# Mutating an antibody Fv against a Piscirickettsia Xcc1710-like protein

The starting design was an antibody Fv whose loops lay across helices, strands and loops of its target, an Xcc1710-like domain-containing protein from Piscirickettsia.

Target sequence: MQFSRDIIEQKFFIRSFENNTFKINDQSYETSLLVSHDSLTPWQKTQLSELTEEDFKTLSALEVEVILLGTGAKQHFLPFHQQKILLMKGIGIEAMSTHAACKTYNILVAEGRKVAALLLMQ

Starting design: VH: QVQLQESGPGLVKPSQTLSLTCSFSGFSLLLELSIVGWIRQPSGKGLEWLAHIFLDGDTYYNPSLKSRLTISKDTSKNQVSLKITSVTAADTAVYFCARLTRPFLTIRSWGQGTLVTVSS VL: DIQMTQSTSSLSASVGDRVTITCRASQSVILGLNWYQQKPGKAVKLLIYWTFLLHSGVPSRFSGSGSGTDYTLTISSLQQEDFATYFCQQGRGIPLTFGQGTKLEIK

Folding the sequences together gives this model.
């Protein structure tokens, strides 16, 4: 009987993003993050301009339909050549402000969609 | 950056089959990575989605046109085709090729459109 | 099917005006609302997708908002090149459906 309760996994939801602090479920984070419903990883970079081909290769290994890229306080745009490795794996990537990414992520996760958010604190 | 170019007959007689082709230019691998669809616009009227085809070959059709539509892609030629059987004057429109993305189907790129007139 | 309604078929405005174009869905489309610009003799352009995201290369005077069934496209300071017909489209469900269009005309 205890096993059925232990199988239920808690999804990661972004409760707030204020004062350069994410509150995710019961915890606070002051770094950039890569988050999905079942994974939460600190991200070492803070600016879109710092992302490399190796970063996009790492993202291409995710089992998601789309990656939300939070680019900081303002929406910045991702050139097509940076998107290509993701598109080749059937993964979309959409750049937006980090606040918009948090809001959009929560909506998509609540609907059961396979999504990840790379939330930059730029 | 991606350009889509429609090709069609211009004039088709009623009851015949209308065939349209969409060619991609500027990036040869992009068709393999793209959801491609067709949208039409009768003169002075609204836009109507007809069909689209996914990366894996899955096809979707507007139910109002049912069995009259066939969409297919040929990645070796970088082309997508649409056929409409048994055309009538109601099929007279500008036909657009479109590149779509998910998870919410969004038309990222439109072709310039090609006019098809159905007239006896 | 999800029906999209643009109740205003045409709108007159002057350069420099703030313009708002509205679109209503017959049921909630939850982010799945896009806006397009059409000019005679020109390719149709995506302006706004997922309700509020600006497409690459679109001027920042364009913005989108809305939720549930009610959506708006706003042009904050109208320019001469903005006179066109504007369509909303839902991509939430199949069939994909469009509003009837709103033609923006120079006053």

All structures and binding outcomes here were predictions, with no experiment behind them. Residues are numbered sequentially along each chain, not by an antibody scheme.

Heavy-chain CDR-H1 covered target Phe80, Leu87 and Met88, while CDR-H3 reached target Val66 and Leu108. Light-chain Trp50 and Leu53 rested on the target's strands. Two salt bridges joined heavy-chain Arg108 to target Glu94 and light-chain Arg92 to target Glu111.

## Light-chain Leu53Phe

Light-chain Leu53, which lay against target Met96, became phenylalanine. This design was predicted to bind about as tightly as the start, which remained the running best. The Fv sat differently, with the ring against target Glu65 and Arg113, so the tie did not show that phenylalanine fitted the original site.

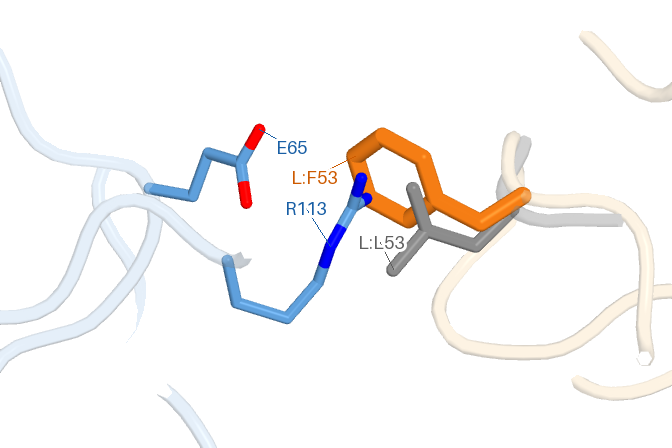
Light-chain Leu53Phe near target Glu65 and Arg113, with the old binder laid onto the new pose (old side chain gray, new orange, target blue). Here and below, any dashes link polar atoms that lie close in one sampled model; only those that persist from model to model count as bonds in the text.

## Heavy-chain Leu33Gly and Arg102Ser, light-chain Leu54Asp

Heavy-chain Leu33 had touched target Leu87 and Met88, heavy-chain Arg102 had hydrogen-bonded to the backbone of target Gly90, and light-chain Leu54 had made a backbone hydrogen bond to target Gln75. Predicted binding after these mutations was far worse, and they were dropped. The Gln75 bond survived, but both heavy-chain positions disengaged, and heavy-chain Leu30 left target Phe80. Those losses probably mattered, though no single mutation could be blamed.

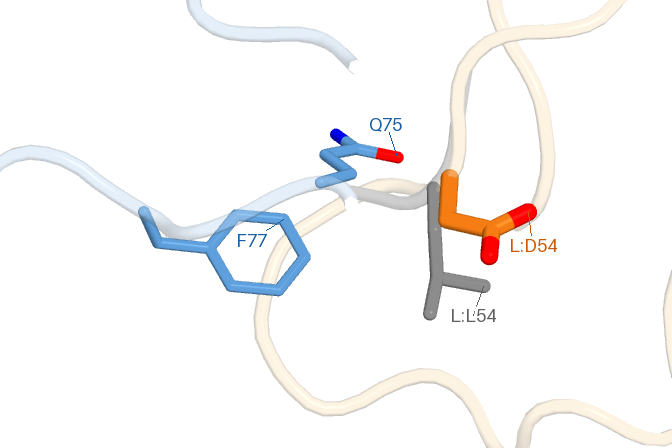
Light-chain Leu54Asp with target Gln75 and Phe77.

## Light-chain Ile30Val

Light-chain Ile30 had only grazed target Ile107 and Glu111. With valine there, predicted affinity rose, and this design became the running best. Valine, one carbon smaller, brushed Ile107 alone; the contacts did not explain the gain.

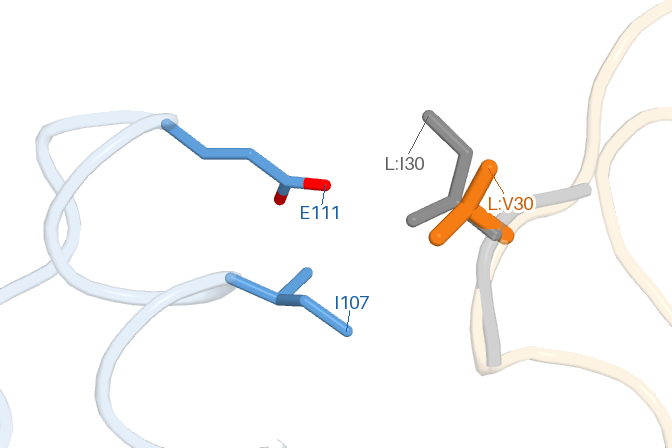
Light-chain Ile30Val with target Ile107 and Glu111.

## Heavy-chain Ser28Phe and Pro103Asn, light-chain Leu53Val

Heavy-chain Ser28 had no stable partner, whereas heavy-chain Pro103 met target Val66 and light-chain Leu53 met target Met96. Introduced together, the mutations compromised predicted affinity and were not kept. Phe28 stayed free, Val53 retained Met96, and Asn103 traded Val66 for a hydrogen bond to target Arg113. Losing proline's rigidity or nonpolar contact may have contributed.

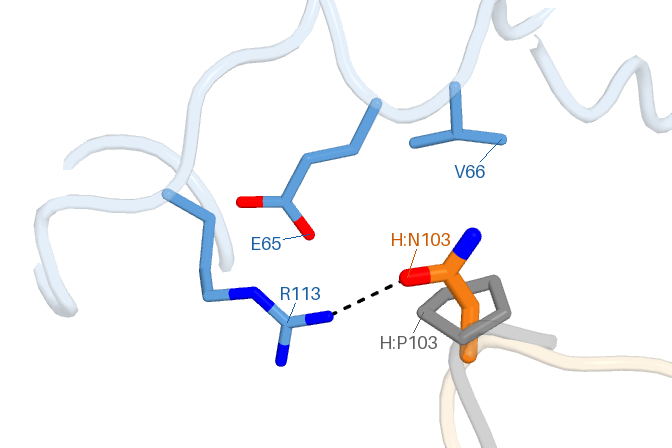
Heavy-chain Pro103Asn with target Glu65, Val66 and Arg113.

## Heavy-chain Ser28Val, light-chain Trp50Tyr and Phe52Tyr

In the running best, heavy-chain Ser28 was free, light-chain Trp50 spanned target Leu68, Glu94 and Thr104, and light-chain Phe52 rested on target Ala100. The modelled effect was a far looser hold, and the design was discarded. Tyr52 met target Lys103 and hydrogen-bonded to Thr104, but Tyr50 missed Leu68, and heavy-chain Leu33 lost target Leu87. Tryptophan's larger ring may have been needed, although it was never replaced alone.

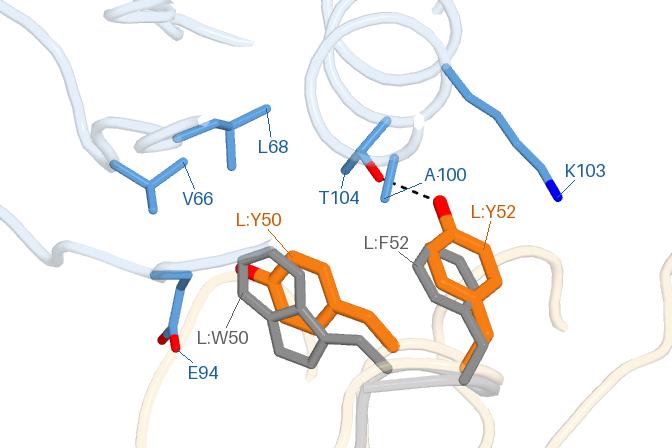
Light-chain Trp50Tyr and Phe52Tyr with target Leu68, Glu94, Ala100, Lys103 and Thr104.

## Light-chain Phe52Asp, Leu53Ile and Ser56Asp

Light-chain Phe52, Leu53 and Ser56 had touched target Ala100, Met96 and Phe77, respectively. This design's computed affinity decreased sharply, and the running best stood. In a changed pose, Asp52 had no stable contact, Ile53 met target Arg113, and Asp56 grazed target Gln2. Two carboxylates, costly to strip of water, probably suited the original nonpolar patch poorly.

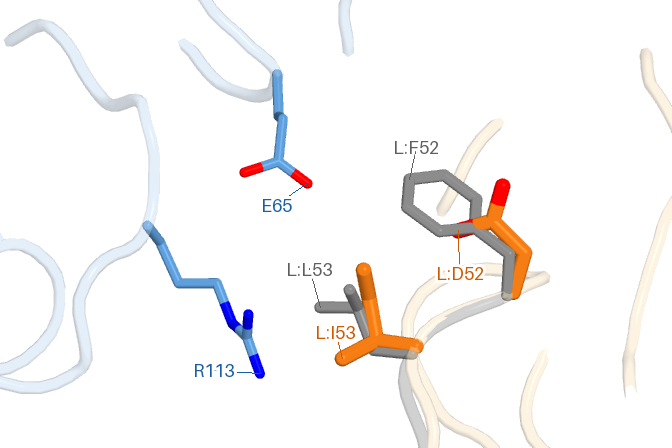
Light-chain Leu53Ile and Phe52Asp with target Glu65 and Arg113, the old binder overlaid on the new pose.

## Heavy-chain Leu33Asn

Heavy-chain Leu33, against target Leu87 and Met88, became asparagine. Taken alone, the mutation was predicted to leave binding about as tight, and it was not kept. Asn33 settled against target Gly90 and heavy-chain Pro103 reached target Arg113, perhaps offsetting the lost hydrophobic contacts.

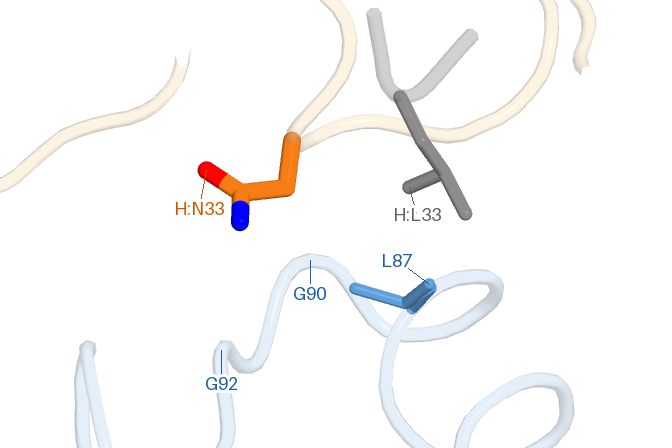
Heavy-chain Leu33Asn with target Leu87, Gly90 and Gly92, the old binder overlaid on the new pose.

## Heavy-chain Arg108Lys

Heavy-chain Arg108 had formed a salt bridge with target Glu94. Predicted binding with lysine was on par with the running best, so arginine stayed. Lysine made the same bridge, suggesting that positive charge mattered more than shape.

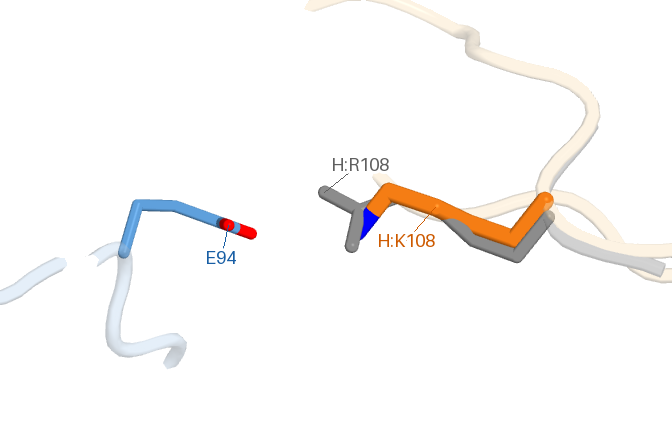
Heavy-chain Arg108Lys with target Glu94.

## Heavy-chain Glu32Lys

Heavy-chain Glu32 had made no lasting target contact. With lysine in its place, expected affinity rose, giving a new running best. Lys32 lay along target Lys89 and Gly90 and formed a backbone-to-backbone hydrogen bond with target Leu87, while heavy-chain Leu33 moved from target Met88 to Gly90. Since a backbone bond does not require lysine, the benefit may have come from removing glutamate.

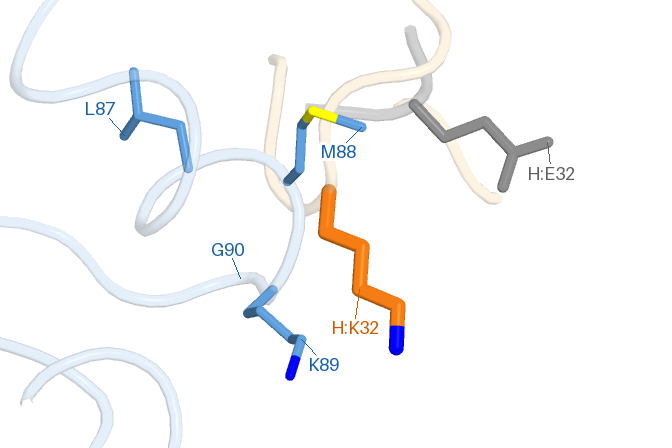
Heavy-chain Glu32Lys with target Leu87, Met88, Lys89 and Gly90, the old binder overlaid on the new pose.

## Light-chain Leu31Ser

Light-chain Leu31 had covered target Ile107 and Leu108. Introducing serine compromised predicted affinity, so leucine was retained. Serine only skimmed Ile107, and light-chain Trp50 lost target Leu68, although CDR-H3 gained some contacts. A small polar side chain probably left this hydrophobic helix face poorly covered.

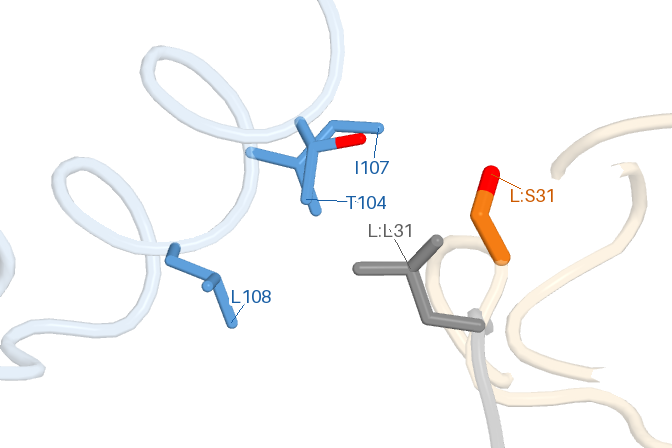
Light-chain Leu31Ser with target Thr104, Ile107 and Leu108.

## Light-chain Thr51Ala

Light-chain Thr51, which had no stable target partner, became alanine. The modelled hold was neither clearly tighter nor looser, and threonine stayed. Alanine also remained off the target, suggesting that the hydroxyl contributed little.

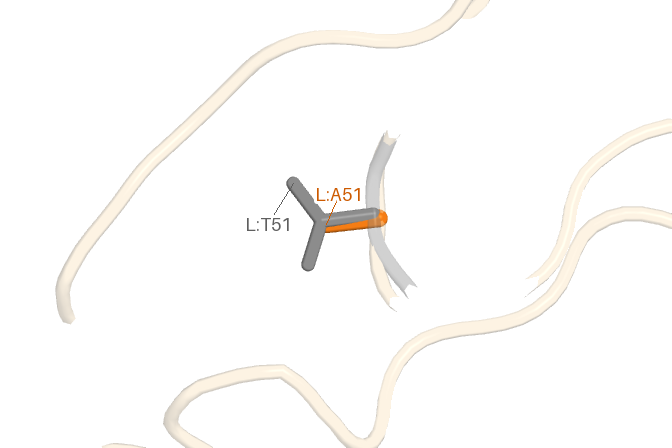
Light-chain Thr51Ala, with no target residue near enough to draw.

## Light-chain Leu53Tyr

Light-chain Leu53, still against target Met96, became tyrosine. The design's predicted affinity decreased greatly, and it was dropped. Tyr53 kept Met96, hydrogen-bonded to target Thr104 and took over target Ala100 from light-chain Phe52; heavy-chain Phe104 also lost target Arg113. The ring may have crowded its neighbours in this pose, whereas the tolerated phenylalanine had sat elsewhere.

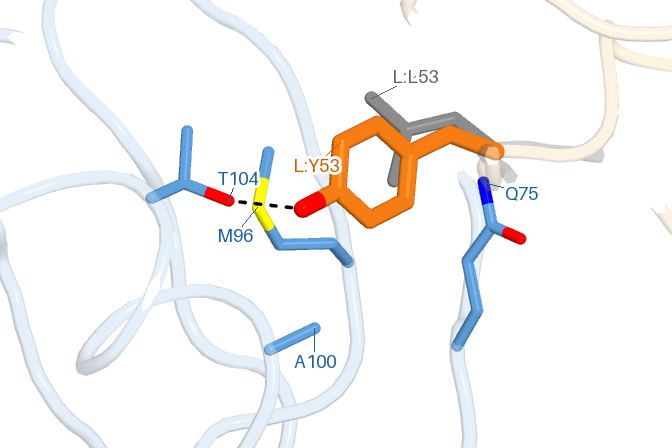
Light-chain Leu53Tyr with target Gln75, Met96, Ala100 and Thr104.

## Light-chain Ser56Tyr

Light-chain Ser56 had touched target Phe77. The tyrosine design was expected to bind about as tightly as the running best and was not adopted. Tyr56 met the same partner, so its extra bulk apparently added little.

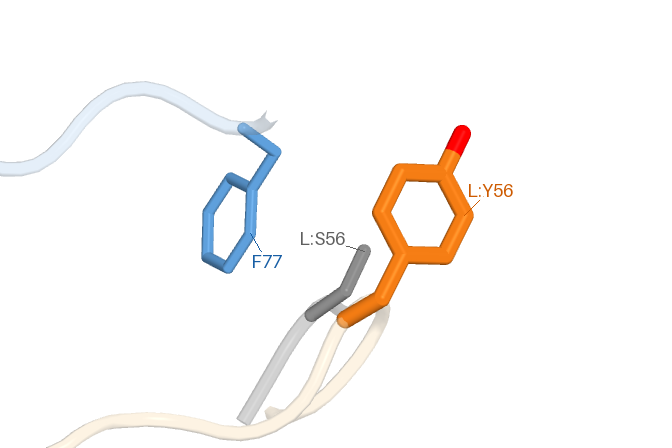
Light-chain Ser56Tyr with target Phe77.

## Heavy-chain Lys32Val

Heavy-chain Lys32 had bonded to the backbone of target Leu87 and touched target Lys89 and Gly90. Computed binding with valine was on par with the running best, and lysine stayed. Valine held none of those contacts, supporting the inference that losing glutamate had produced the earlier gain.

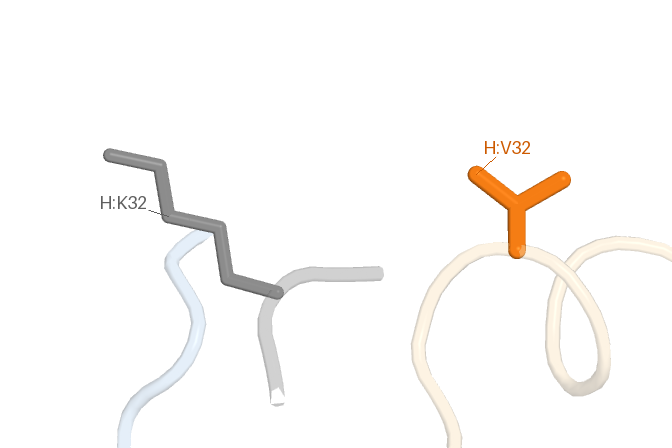
Heavy-chain Lys32Val, the old binder overlaid on the new pose, with no target residue near enough to draw.

## Heavy-chain Leu31Tyr, Leu33Asn and Ile107Phe

In the heavy chain, Leu31 had touched target Met88, Leu33 had touched target Gly90, and Ile107 had no stable partner. With all three mutations, predicted affinity rose, and the design became the running best. Tyr31 spread over target Lys84, Leu87 and Met88, Asn33 hydrogen-bonded to the Gly90 backbone, and Phe107 stayed free. Heavy-chain Val2 also reached target Phe80. Broader helix coverage was a plausible cause, but credit could not be assigned; Leu33Asn alone had been neutral in an earlier background.

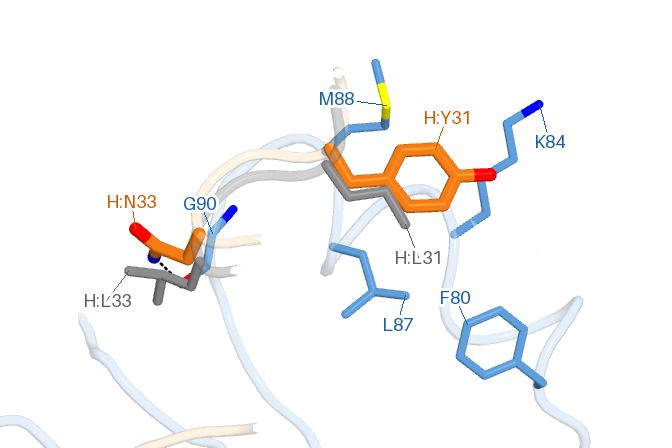
Heavy-chain Leu31Tyr and Leu33Asn with target Phe80, Lys84, Leu87, Met88 and Gly90.

## Heavy-chain Pro103Leu

Heavy-chain Pro103 had rested on target Val66 and Arg113. The leucine design's predicted affinity was roughly maintained, and proline stayed. Leucine kept both partners and added target Glu65 and Leu108, without evident benefit.

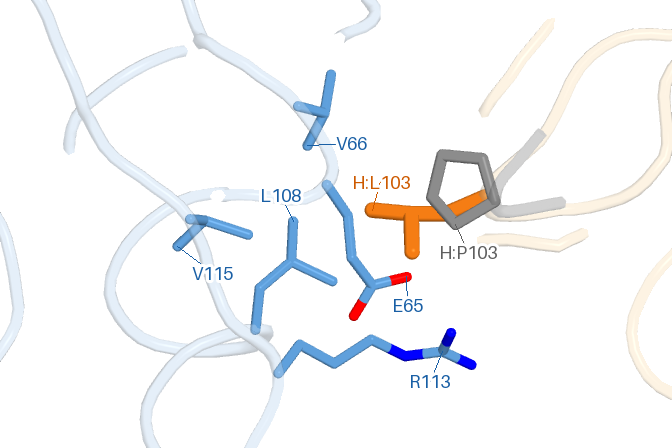
Heavy-chain Pro103Leu with target Glu65, Val66, Leu108, Arg113 and Val115.

## The final design and what the predictions favored

The best design combined light-chain Ile30Val with heavy-chain Leu31Tyr, Glu32Lys, Leu33Asn and Ile107Phe. It was predicted to bind far better than the start, through a confidently modelled interface.

Final design: VH: QVQLQESGPGLVKPSQTLSLTCSFSGFSLLYKNSIVGWIRQPSGKGLEWLAHIFLDGDTYYNPSLKSRLTISKDTSKNQVSLKITSVTAADTAVYFCARLTRPFLTFRSWGQGTLVTVSS VL: DIQMTQSTSSLSASVGDRVTITCRASQSVVLGLNWYQQKPGKAVKLLIYWTFLLHSGVPSRFSGSGSGTDYTLTISSLQQEDFATYFCQQGRGIPLTFGQGTKLEIK

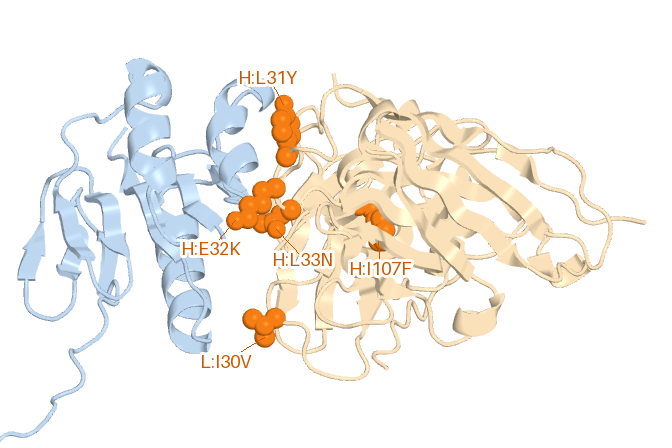
The final complex, target pale blue and binder pale orange, with side chains that differ from the start as orange spheres.

The predictions favored well-fitted nonpolar side chains on the target's hydrophobic surface: light-chain Leu31 on Ile107, Trp50 on Leu68, Phe52 on Ala100 and Leu53 on Met96, with heavy-chain Phe104 on Leu108 and proline or leucine at heavy-chain 103 on Val66. Target Glu94 accepted arginine or lysine at heavy-chain 108, alongside a hydrogen bond from light-chain Tyr49. Heavy-chain Arg102 and light-chain Arg92 paired with target Glu65 and Glu111, though neither was tested alone. The predictions also favored valine at light-chain 30, lysine or valine at heavy-chain 32, and heavy-chain Tyr31, Asn33 and Phe107 as a set.

They disfavored glutamate at heavy-chain 32, serine at light-chain 31 and tyrosine at light-chain 53. Combined mutations argued, less directly, against shrinking light-chain Trp50 or placing aspartates in CDR-L2. Extra contacts alone were no reliable sign of better predicted binding.